# Side-chain replacements in an antibody against polyribonucleotide nucleotidyltransferase

The binder, an antibody Fv, covers a patch of polyribonucleotide nucleotidyltransferase from Pentapetalae made of helical segments, a glycine-rich loop and a neighboring strand. All structures and binding changes here are computational predictions, not measurements.

Target sequence: MSKCSPPPSKMLSKYAPLIHVMKVKPEKINLIIGSGGKKVKSIIEETGVEYIDTQDDGIVKITAKDQSSLEKSKAIISKLTMVPTVGDIYRERQRK

Starting antibody: VH: QVQLQQSGAELVKPGASVKLSCKASGYTFTSYLMYWVKQRPGQGLEWIGEILPYDDDTNFNEKFKSKATLTVDKSSSTAYMQLSSLTSEDSAVYYCTRFPPARYWGQGTLVTVSA VL: DIQMTQSPASLSVSVGETVTITCRASENLYNKLAWYQQKQGKSPQLLVYAASKLEDGVPSRFSGSGSGTQYSLKINSLQSEDFGSYYCQHLGYSSPTFGGGTKLEIK

This is the structural model for those sequences.
Amino acid sequence: MSKCSPPPSKMLSKYAPLIHVMKVKPEKINLIIGSGGKKVKSIIEETGVEYIDTQDDGIVKITAKDQSSLEKSKAIISKLTMVPTVGDIYRERQRK
Amino acid sequence: QVQLQQSGAELVKPGASVKLSCKASGYTFTSYLMYWVKQRPGQGLEWIGEILPYDDDTNFNEKFKSKATLTVDKSSSTAYMQLSSLTSEDSAVYYCTRFPPARYWGQGTLVTVSA
Amino acid sequence: DIQMTQSPASLSVSVGETVTITCRASENLYNKLAWYQQKQGKSPQLLVYAASKLEDGVPSRFSGSGSGTQYSLKINSLQSEDFGSYYCQHLGYSSPTFGGGTKLEIK
Repeated sequence: MSKCSPPPSKMLSKYAPLIHVMKVKPEKINLIIGSGGKKVKSIIEETGVEYIDTQDDGIVKITAKDQSSLEKSKAIISKLTMVPTVGDIYRERQRK
Repeated sequence: QVQLQQSGAELVKPGASVKLSCKASGYTFTSYLMYWVKQRPGQGLEWIGEILPYDDDTNFNEKFKSKATLTVDKSSSTAYMQLSSLTSEDSAVYYCTRFPPARYWGQGTLVTVSA
Repeated sequence: DIQMTQSPASLSVSVGETVTITCRASENLYNKLAWYQQKQGKSPQLLVYAASKLEDGVPSRFSGSGSGTQYSLKINSLQSEDFGSYYCQHLGYSSPTFGGGTKLEIK
């Protein structure tokens, strides 16, 4: 698959997990989790991501094996946490 | 300011039911889990269960699943816990708290079950 | 369910001493752990969350540490107002259980 055996934390491509960090409004975190964690467990099962970590400040970290599962989970979480209007713009550069 | 105001002390007979309330203010009621905790005199804290007002979904400690019923009234931002078939083992202080983490607590409601 | 074992169950110490209370979990908590103080007749108060983050307004003599299955609350230079009960709690999604508690008596 590509060259070399880099340190595991810096491996390329198919063997390294994909990690995505997104920020949602802190008050929306419990909508991702759900009572008893039922919602976040459902998202993991539906999308096939390996793990979803949430912090009460609004940070969400998604660990996935492939881009397809990552994008599915991002779409679900974005739909749960966005304001009511379609096309709301949570651009990383504007929110920083 | 976030406040959780609980209903007053209850003196009830064995076999009866009681409904405790927890009125929330100062935050978006529907977005946070409401968590209920039991503490018997001189004992530790026991988790009873939780409810998410957004969708009314609940999760319970198995020990309390047949004892407690959790509901909310979104229009008044009030959470309720009903305790059924009361025995002396149900005599305790009951807390509501906004979770997680349990940063804001109600003042507690004392329930005394006495013949 | 995750079992939380807190130790010691009680402790008598003098003002000015350093105290460490431990919480051991049956599985990895991923730092989803909180510490609470409860004084007699009062509601619990949050001290530490996410294993090591100090709640606003809590004195800096309190600190949390640990990872995995072992976590600790440390109180440096104990003050007379620190007596009471202390509880750890798992902040996980499915079974947010409490430790058994530690009664801290100042002597």

Numbering is sequential along each chain. Each mutant is compared with the parent sequence, the best design up to that point.

## Histidine in place of heavy-chain Tyr54

Does histidine here strengthen the binder's hold? No, predicted binding stays roughly where it was. Both rings rest against target Leu31, so this CDR-H2 contact seems not to need tyrosine specifically. Tyr54 stays.

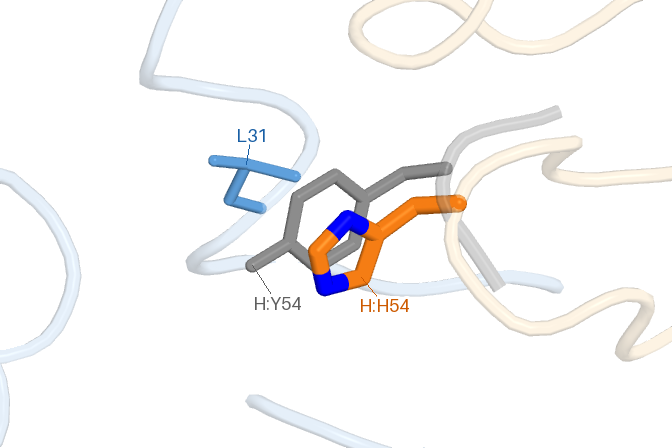
Histidine in place of heavy-chain Tyr54 near target Leu31, with the old side chain gray, the new one orange and the target blue. Throughout, dashed lines are the polar contacts of just the one model drawn; a bond that most other predictions lack is treated as absent in the text.

## Arginine in place of light-chain Tyr30

Is it true that arginine would impair recognition? Not true; predicted recognition improves greatly. The CDR-L1 tyrosine only grazes target Tyr51, whereas arginine packs against it. A long, flexible side chain may fit beside that ring more easily, though this contact alone need not explain the gain. Arg30 enters the parent sequence.

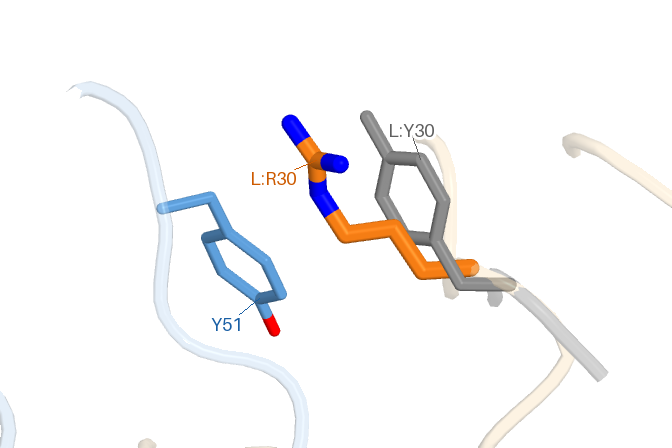
Arginine in place of light-chain Tyr30, near target Tyr51.

## Tyrosine in place of heavy-chain Pro100

Does this mutant hold the target more tightly? Seemingly yes, according to the prediction. In CDR-H3, proline just brushes target Asn30 and Asp56. Tyrosine lies against target Ile29, Gln55 and Asp56 and hydrogen-bonds to the Thr54 backbone. Greater reach may help, as may freeing the loop from proline's rigidity. Tyr100 is carried forward.

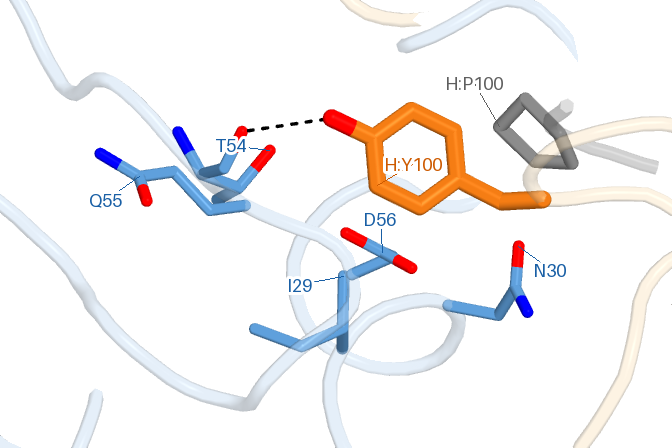
Tyrosine in place of heavy-chain Pro100, near target Ile29, Asn30, Thr54, Gln55 and Asp56.

## Asparagine and isoleucine in place of heavy-chain Ser31 and Leu33, histidine in place of light-chain Leu91

Do these replacements sacrifice binding strength? No, predicted strength improves. Serine leans on target Glu27, while asparagine hydrogen-bonds to that residue's backbone and touches target Leu31. Isoleucine keeps leucine's packing on target Asn30 and adds a backbone hydrogen bond to it, but loses target Ser35. Light-chain position 91 makes no lasting contact either way. The new hydrogen bonds may help, but no single replacement can be credited. All three are kept.

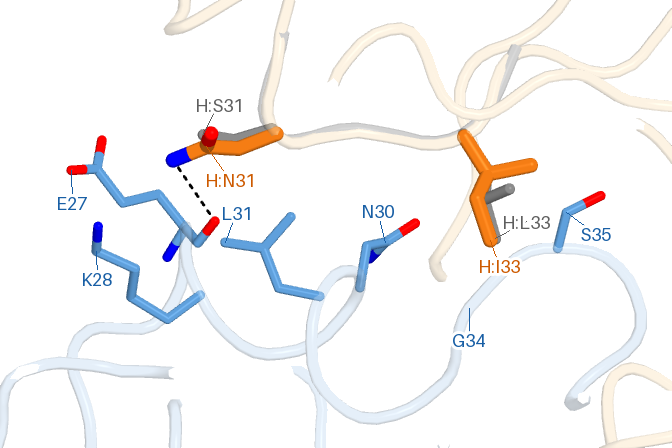
Asparagine and isoleucine in place of heavy-chain Ser31 and Leu33, near target Glu27, Asn30, Leu31 and Ser35.

## Proline, serine and alanine in place of heavy-chain Leu52, Asn59 and Phe99

Would this trio strengthen the grip? No, the predicted grip is far weaker. Heavy-chain position 52 shifts from target Leu31 to Ser35, serine trades packing on target Gly36 for more contact with Ser35, and alanine loses a faint touch on target Ile33. Heavy-chain Thr28 also loses its hydrogen bond to target Glu27. Proline might distort CDR-H2, but the effects cannot be separated. The parent sequence stands.

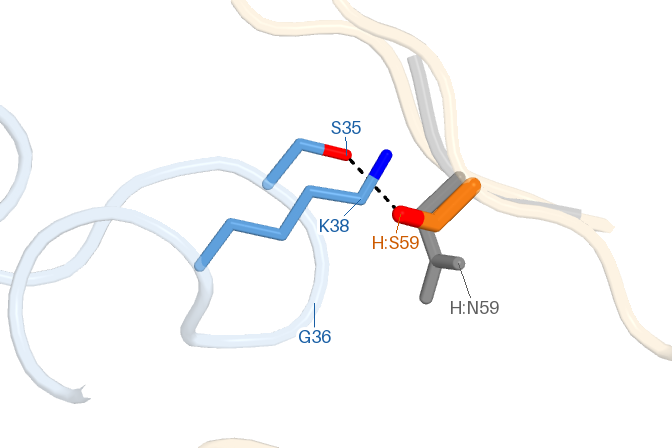
Serine in place of heavy-chain Asn59, near target Ser35, Gly36 and Lys38.

## Lysine in place of light-chain Arg30

Does lysine strengthen the hold? No, computed binding is about the same. Also long and positively charged, it lies against target Tyr51 as arginine does. Arg30 remains.

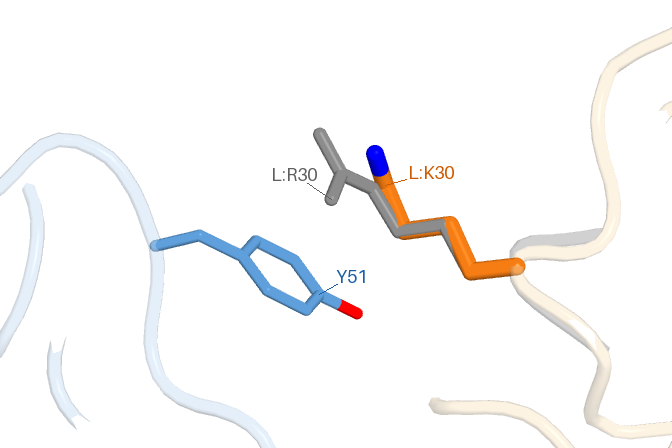
Lysine in place of light-chain Arg30, near target Tyr51.

## Leucine, histidine and aspartate in place of heavy-chain Asn31, Phe99 and Tyr100

Is it true that these would impair recognition? Not true; predicted recognition stays steady. Leucine swaps the hydrogen bond to target Glu27 for packing, histidine remains as peripheral as phenylalanine, and aspartate gives up tyrosine's broad contact with target Ile29 and Thr54 through Asp56. A new hydrogen bond from light-chain Ser94 to target Lys41 may partly compensate. None is adopted.

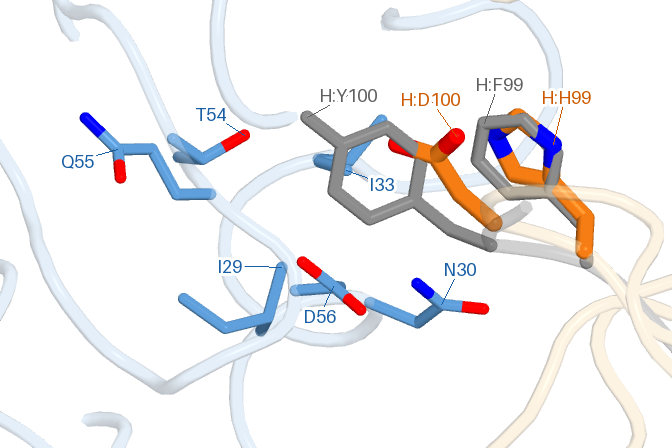
Histidine and aspartate in place of heavy-chain Phe99 and Tyr100, near target Asn30, Ile33, Thr54 and Asp56.

## Phenylalanine in place of heavy-chain Tyr32

Does this mutant hold on more tightly? Seemingly not; its modelled grip is similar. Either CDR-H1 ring packs against target Glu27, suggesting that the hydroxyl is dispensable. Tyr32 stays.

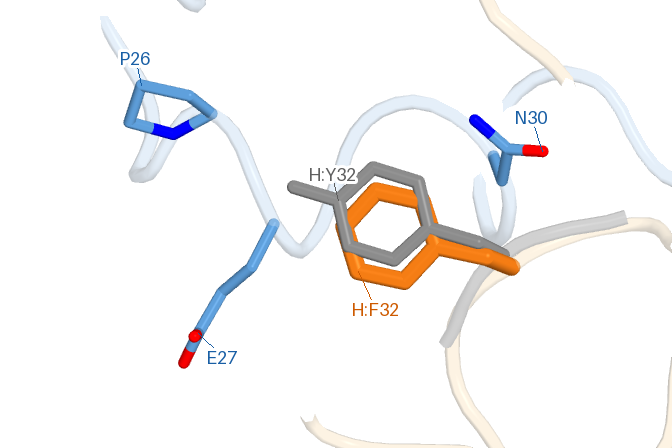
Phenylalanine in place of heavy-chain Tyr32, near target Pro26, Glu27 and Asn30.

## Valine in place of light-chain Arg30

Does valine sacrifice binding strength? No, predicted strength is preserved. Short and uncharged, it scarcely reaches target Tyr51, so neither charge nor close packing appears essential. The earlier gain may owe more to removing tyrosine than to adding arginine. Arg30 is retained.

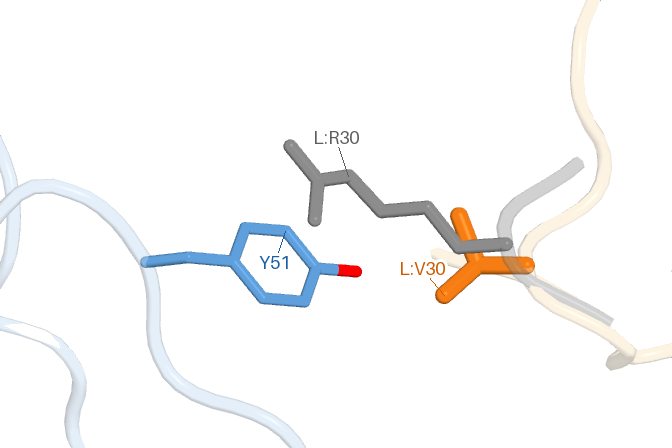
Valine in place of light-chain Arg30, near target Tyr51.

## Leucine in place of heavy-chain Tyr100

Would leucine strengthen the grip? No, predicted binding changes little. It abandons tyrosine's contacts, including the hydrogen bond to target Thr54, and settles against target Ile33. That hydrophobic pairing may be an adequate substitute. Tyr100 remains.

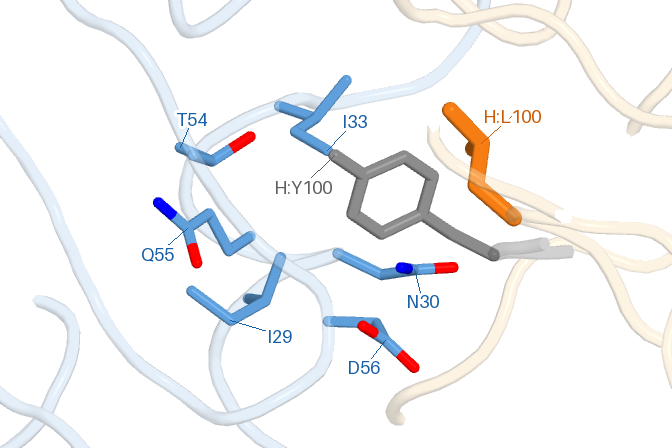
Leucine in place of heavy-chain Tyr100, near target Ile29, Ile33, Thr54 and Asp56.

## Tryptophan, tyrosine and lysine in place of heavy-chain Leu52, Thr58 and Pro101

Do these strengthen the binder's hold? No, predicted binding gets much weaker. Tryptophan spreads from target Leu31 onto Asn30 and Gly34, tyrosine preserves the backbone hydrogen bond to target Lys38, and lysine adds a salt bridge where proline only packs on target Asp56. However, heavy-chain Thr28 and Asn31 lose their hydrogen bonds to target Glu27, and heavy-chain Ile33 loses its bond to target Asn30. Added bulk may displace CDR-H1, though no one replacement can be blamed. The parent sequence is unchanged.

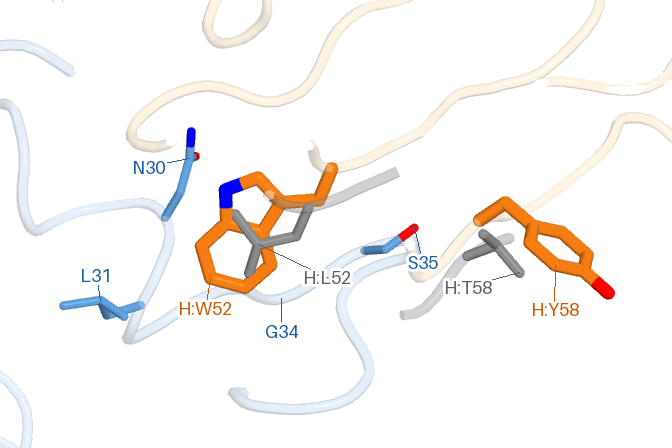
Tryptophan and tyrosine in place of heavy-chain Leu52 and Thr58, near target Asn30, Leu31, Gly34 and Ser35.

## Asparagine in place of heavy-chain Phe99

Is it true that asparagine would impair recognition? Not true; computed recognition holds level. Phenylalanine only skims target Asn30 and Ile33, whereas the amide hydrogen-bonds to Asn30. Losses elsewhere, including heavy-chain Tyr100's contact with target Ile29, may offset this. Phe99 stays.

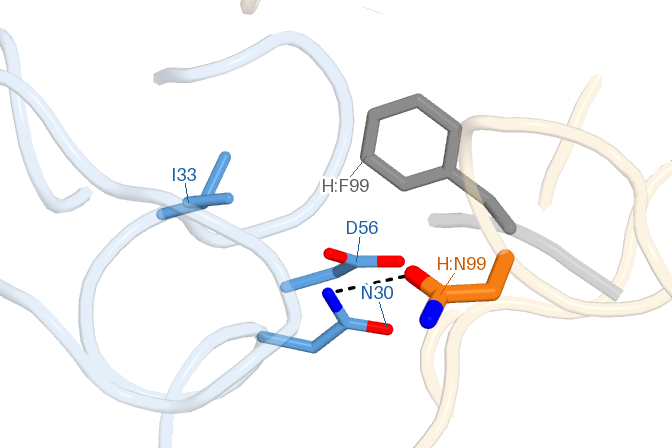
Asparagine in place of heavy-chain Phe99, near target Asn30, Ile33 and Asp56.

## Tryptophan in place of heavy-chain Asp57

Does this mutant hold on more tightly? Seemingly not; its predicted grip loosens. The CDR-H2 backbone still hydrogen-bonds to target Ser35, but aspartate's salt bridge with target Lys38 gives way to simple packing. A neutral ring cannot balance lysine's charge, which probably contributes to the loss. Asp57 is kept.

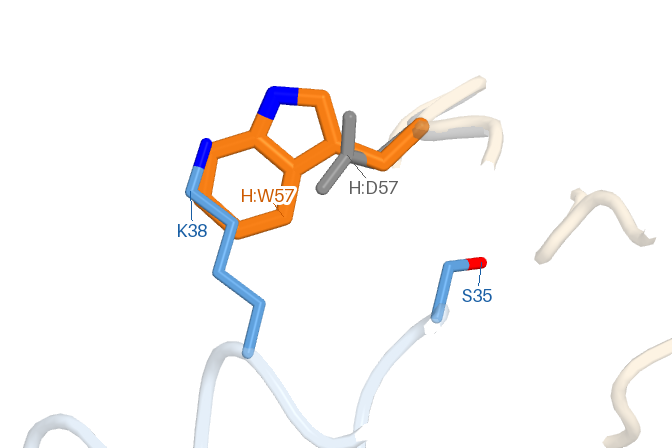
Tryptophan in place of heavy-chain Asp57, near target Ser35 and Lys38.

## Histidine in place of heavy-chain Tyr32

Does histidine sacrifice binding strength? No, modelled strength is preserved. The smaller ring only brushes target Glu27 and Asn30, so tyrosine's closer packing on Glu27 seems to add little. Tyr32 remains.

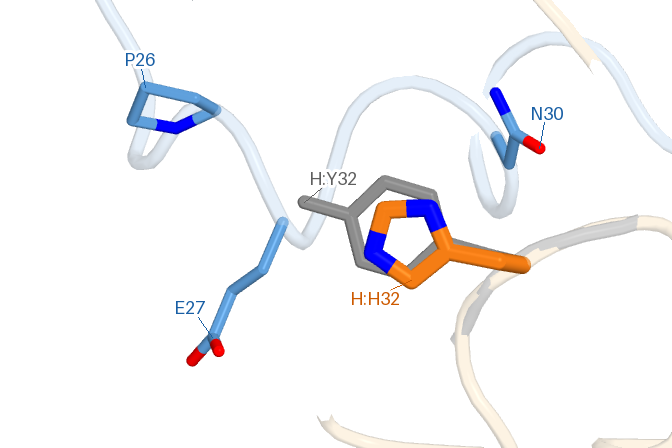
Histidine in place of heavy-chain Tyr32, near target Pro26, Glu27 and Asn30.

## Tyrosine in place of heavy-chain Asn31

Would tyrosine strengthen the grip? No, predicted binding stays roughly where it was. Packing on target Glu27 and Lys28 replaces asparagine's hydrogen bond and its contact with target Leu31, apparently an even trade. Meanwhile, light-chain Lys53 takes over the salt bridge to target Asp56 from heavy-chain Arg103. Asn31 stays.

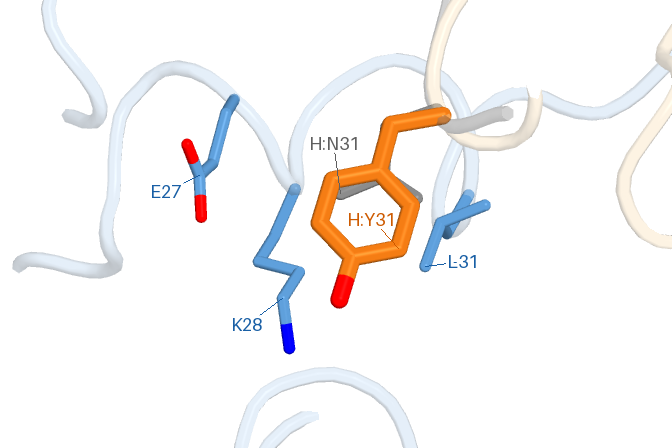
Tyrosine in place of heavy-chain Asn31, near target Glu27, Lys28 and Leu31.

## Asparagine in place of light-chain Tyr49

Does asparagine strengthen the hold? No, predicted binding is little changed. At this framework position, ring packing on target Asp56 becomes a hydrogen bond, and the carboxylate seems to accept either. Tyr49 is retained.

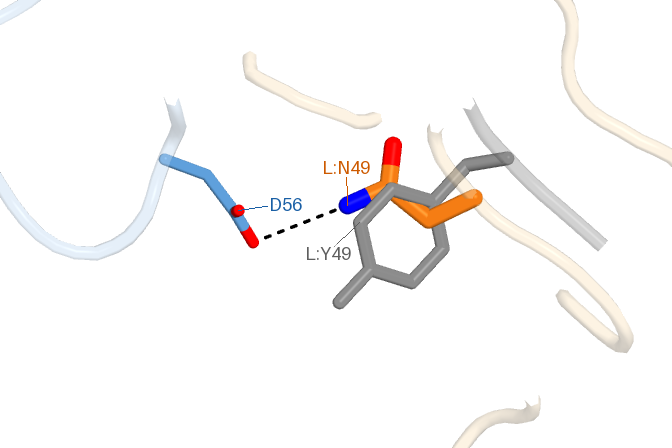
Asparagine in place of light-chain Tyr49, near target Asp56.

## Tryptophan in place of heavy-chain Tyr100

Is it true that tryptophan would impair recognition? Not true; predicted recognition stays steady. It keeps contact with target Gln55 and Asp56 but loses Ile29 and Thr54. Since quite different side chains serve here, leaving proline behind may be what matters most. Tyr100 stays.

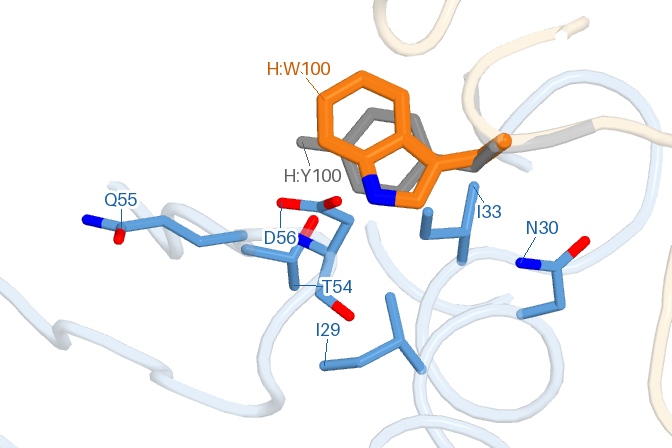
Tryptophan in place of heavy-chain Tyr100, near target Ile29, Thr54, Gln55 and Asp56.

## Glutamine in place of light-chain Tyr49

Does this mutant hold on more tightly? Seemingly not; its computed grip is similar. Like asparagine, glutamine exchanges packing on target Asp56 for a hydrogen bond, and its extra length brings no evident benefit. Tyr49 remains.

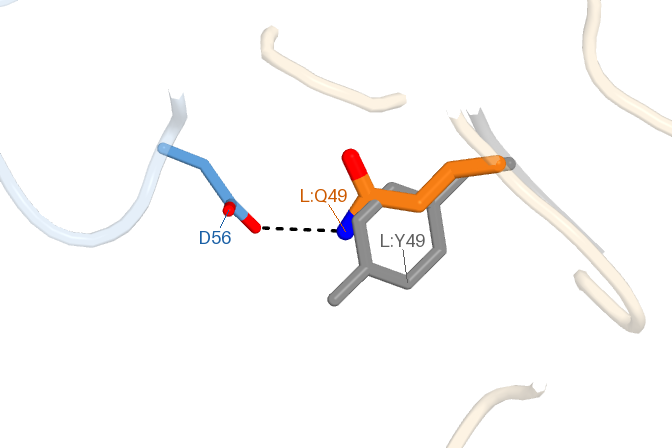
Glutamine in place of light-chain Tyr49, near target Asp56.

## The resulting design and what the target favors

The best design carries heavy-chain Asn31, Ile33 and Tyr100 with light-chain Arg30 and His91. It is predicted to bind far better than the starting antibody, through a confidently modelled interface.

Final antibody: VH: QVQLQQSGAELVKPGASVKLSCKASGYTFTNYIMYWVKQRPGQGLEWIGEILPYDDDTNFNEKFKSKATLTVDKSSSTAYMQLSSLTSEDSAVYYCTRFYPARYWGQGTLVTVSA VL: DIQMTQSPASLSVSVGETVTITCRASENLRNKLAWYQQKQGKSPQLLVYAASKLEDGVPSRFSGSGSGTQYSLKINSLQSEDFGSYYCQHHGYSSPTFGGGTKLEIK

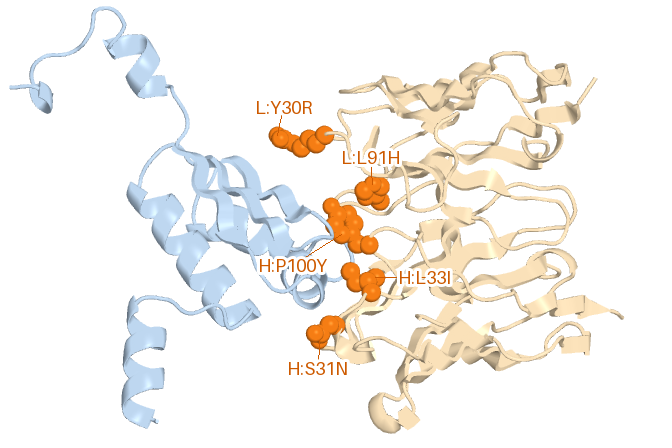
The whole final complex, with the target pale blue, the binder pale orange and side chains that differ from the start as orange spheres.

The predictions favor a CDR-H1 that hydrogen-bonds to target Glu27 and Asn30, and a CDR-H2 that follows the Ser35–Gly36 loop, with acidic heavy-chain Asp57 facing target Lys38. Along the strand, light-chain Lys32 and heavy-chain Arg103 supply positive charge for target Asp53 and Asp56, while light-chain Tyr93 packs on target Ile33, Val40 and Tyr51. These last three binder residues are never varied, so their importance is inferred from contacts alone.

The predictions also favor arginine, lysine or valine over tyrosine at light-chain position 30, and tyrosine, leucine or tryptophan over proline at heavy-chain position 100. Heavy-chain positions 31, 32, 54 and 99 and light-chain position 49 tolerate alternatives. What they disfavor is a bulky neutral ring in place of heavy-chain Asp57, and both combinations that replace heavy-chain Leu52, although that position's own share of the loss is unknown.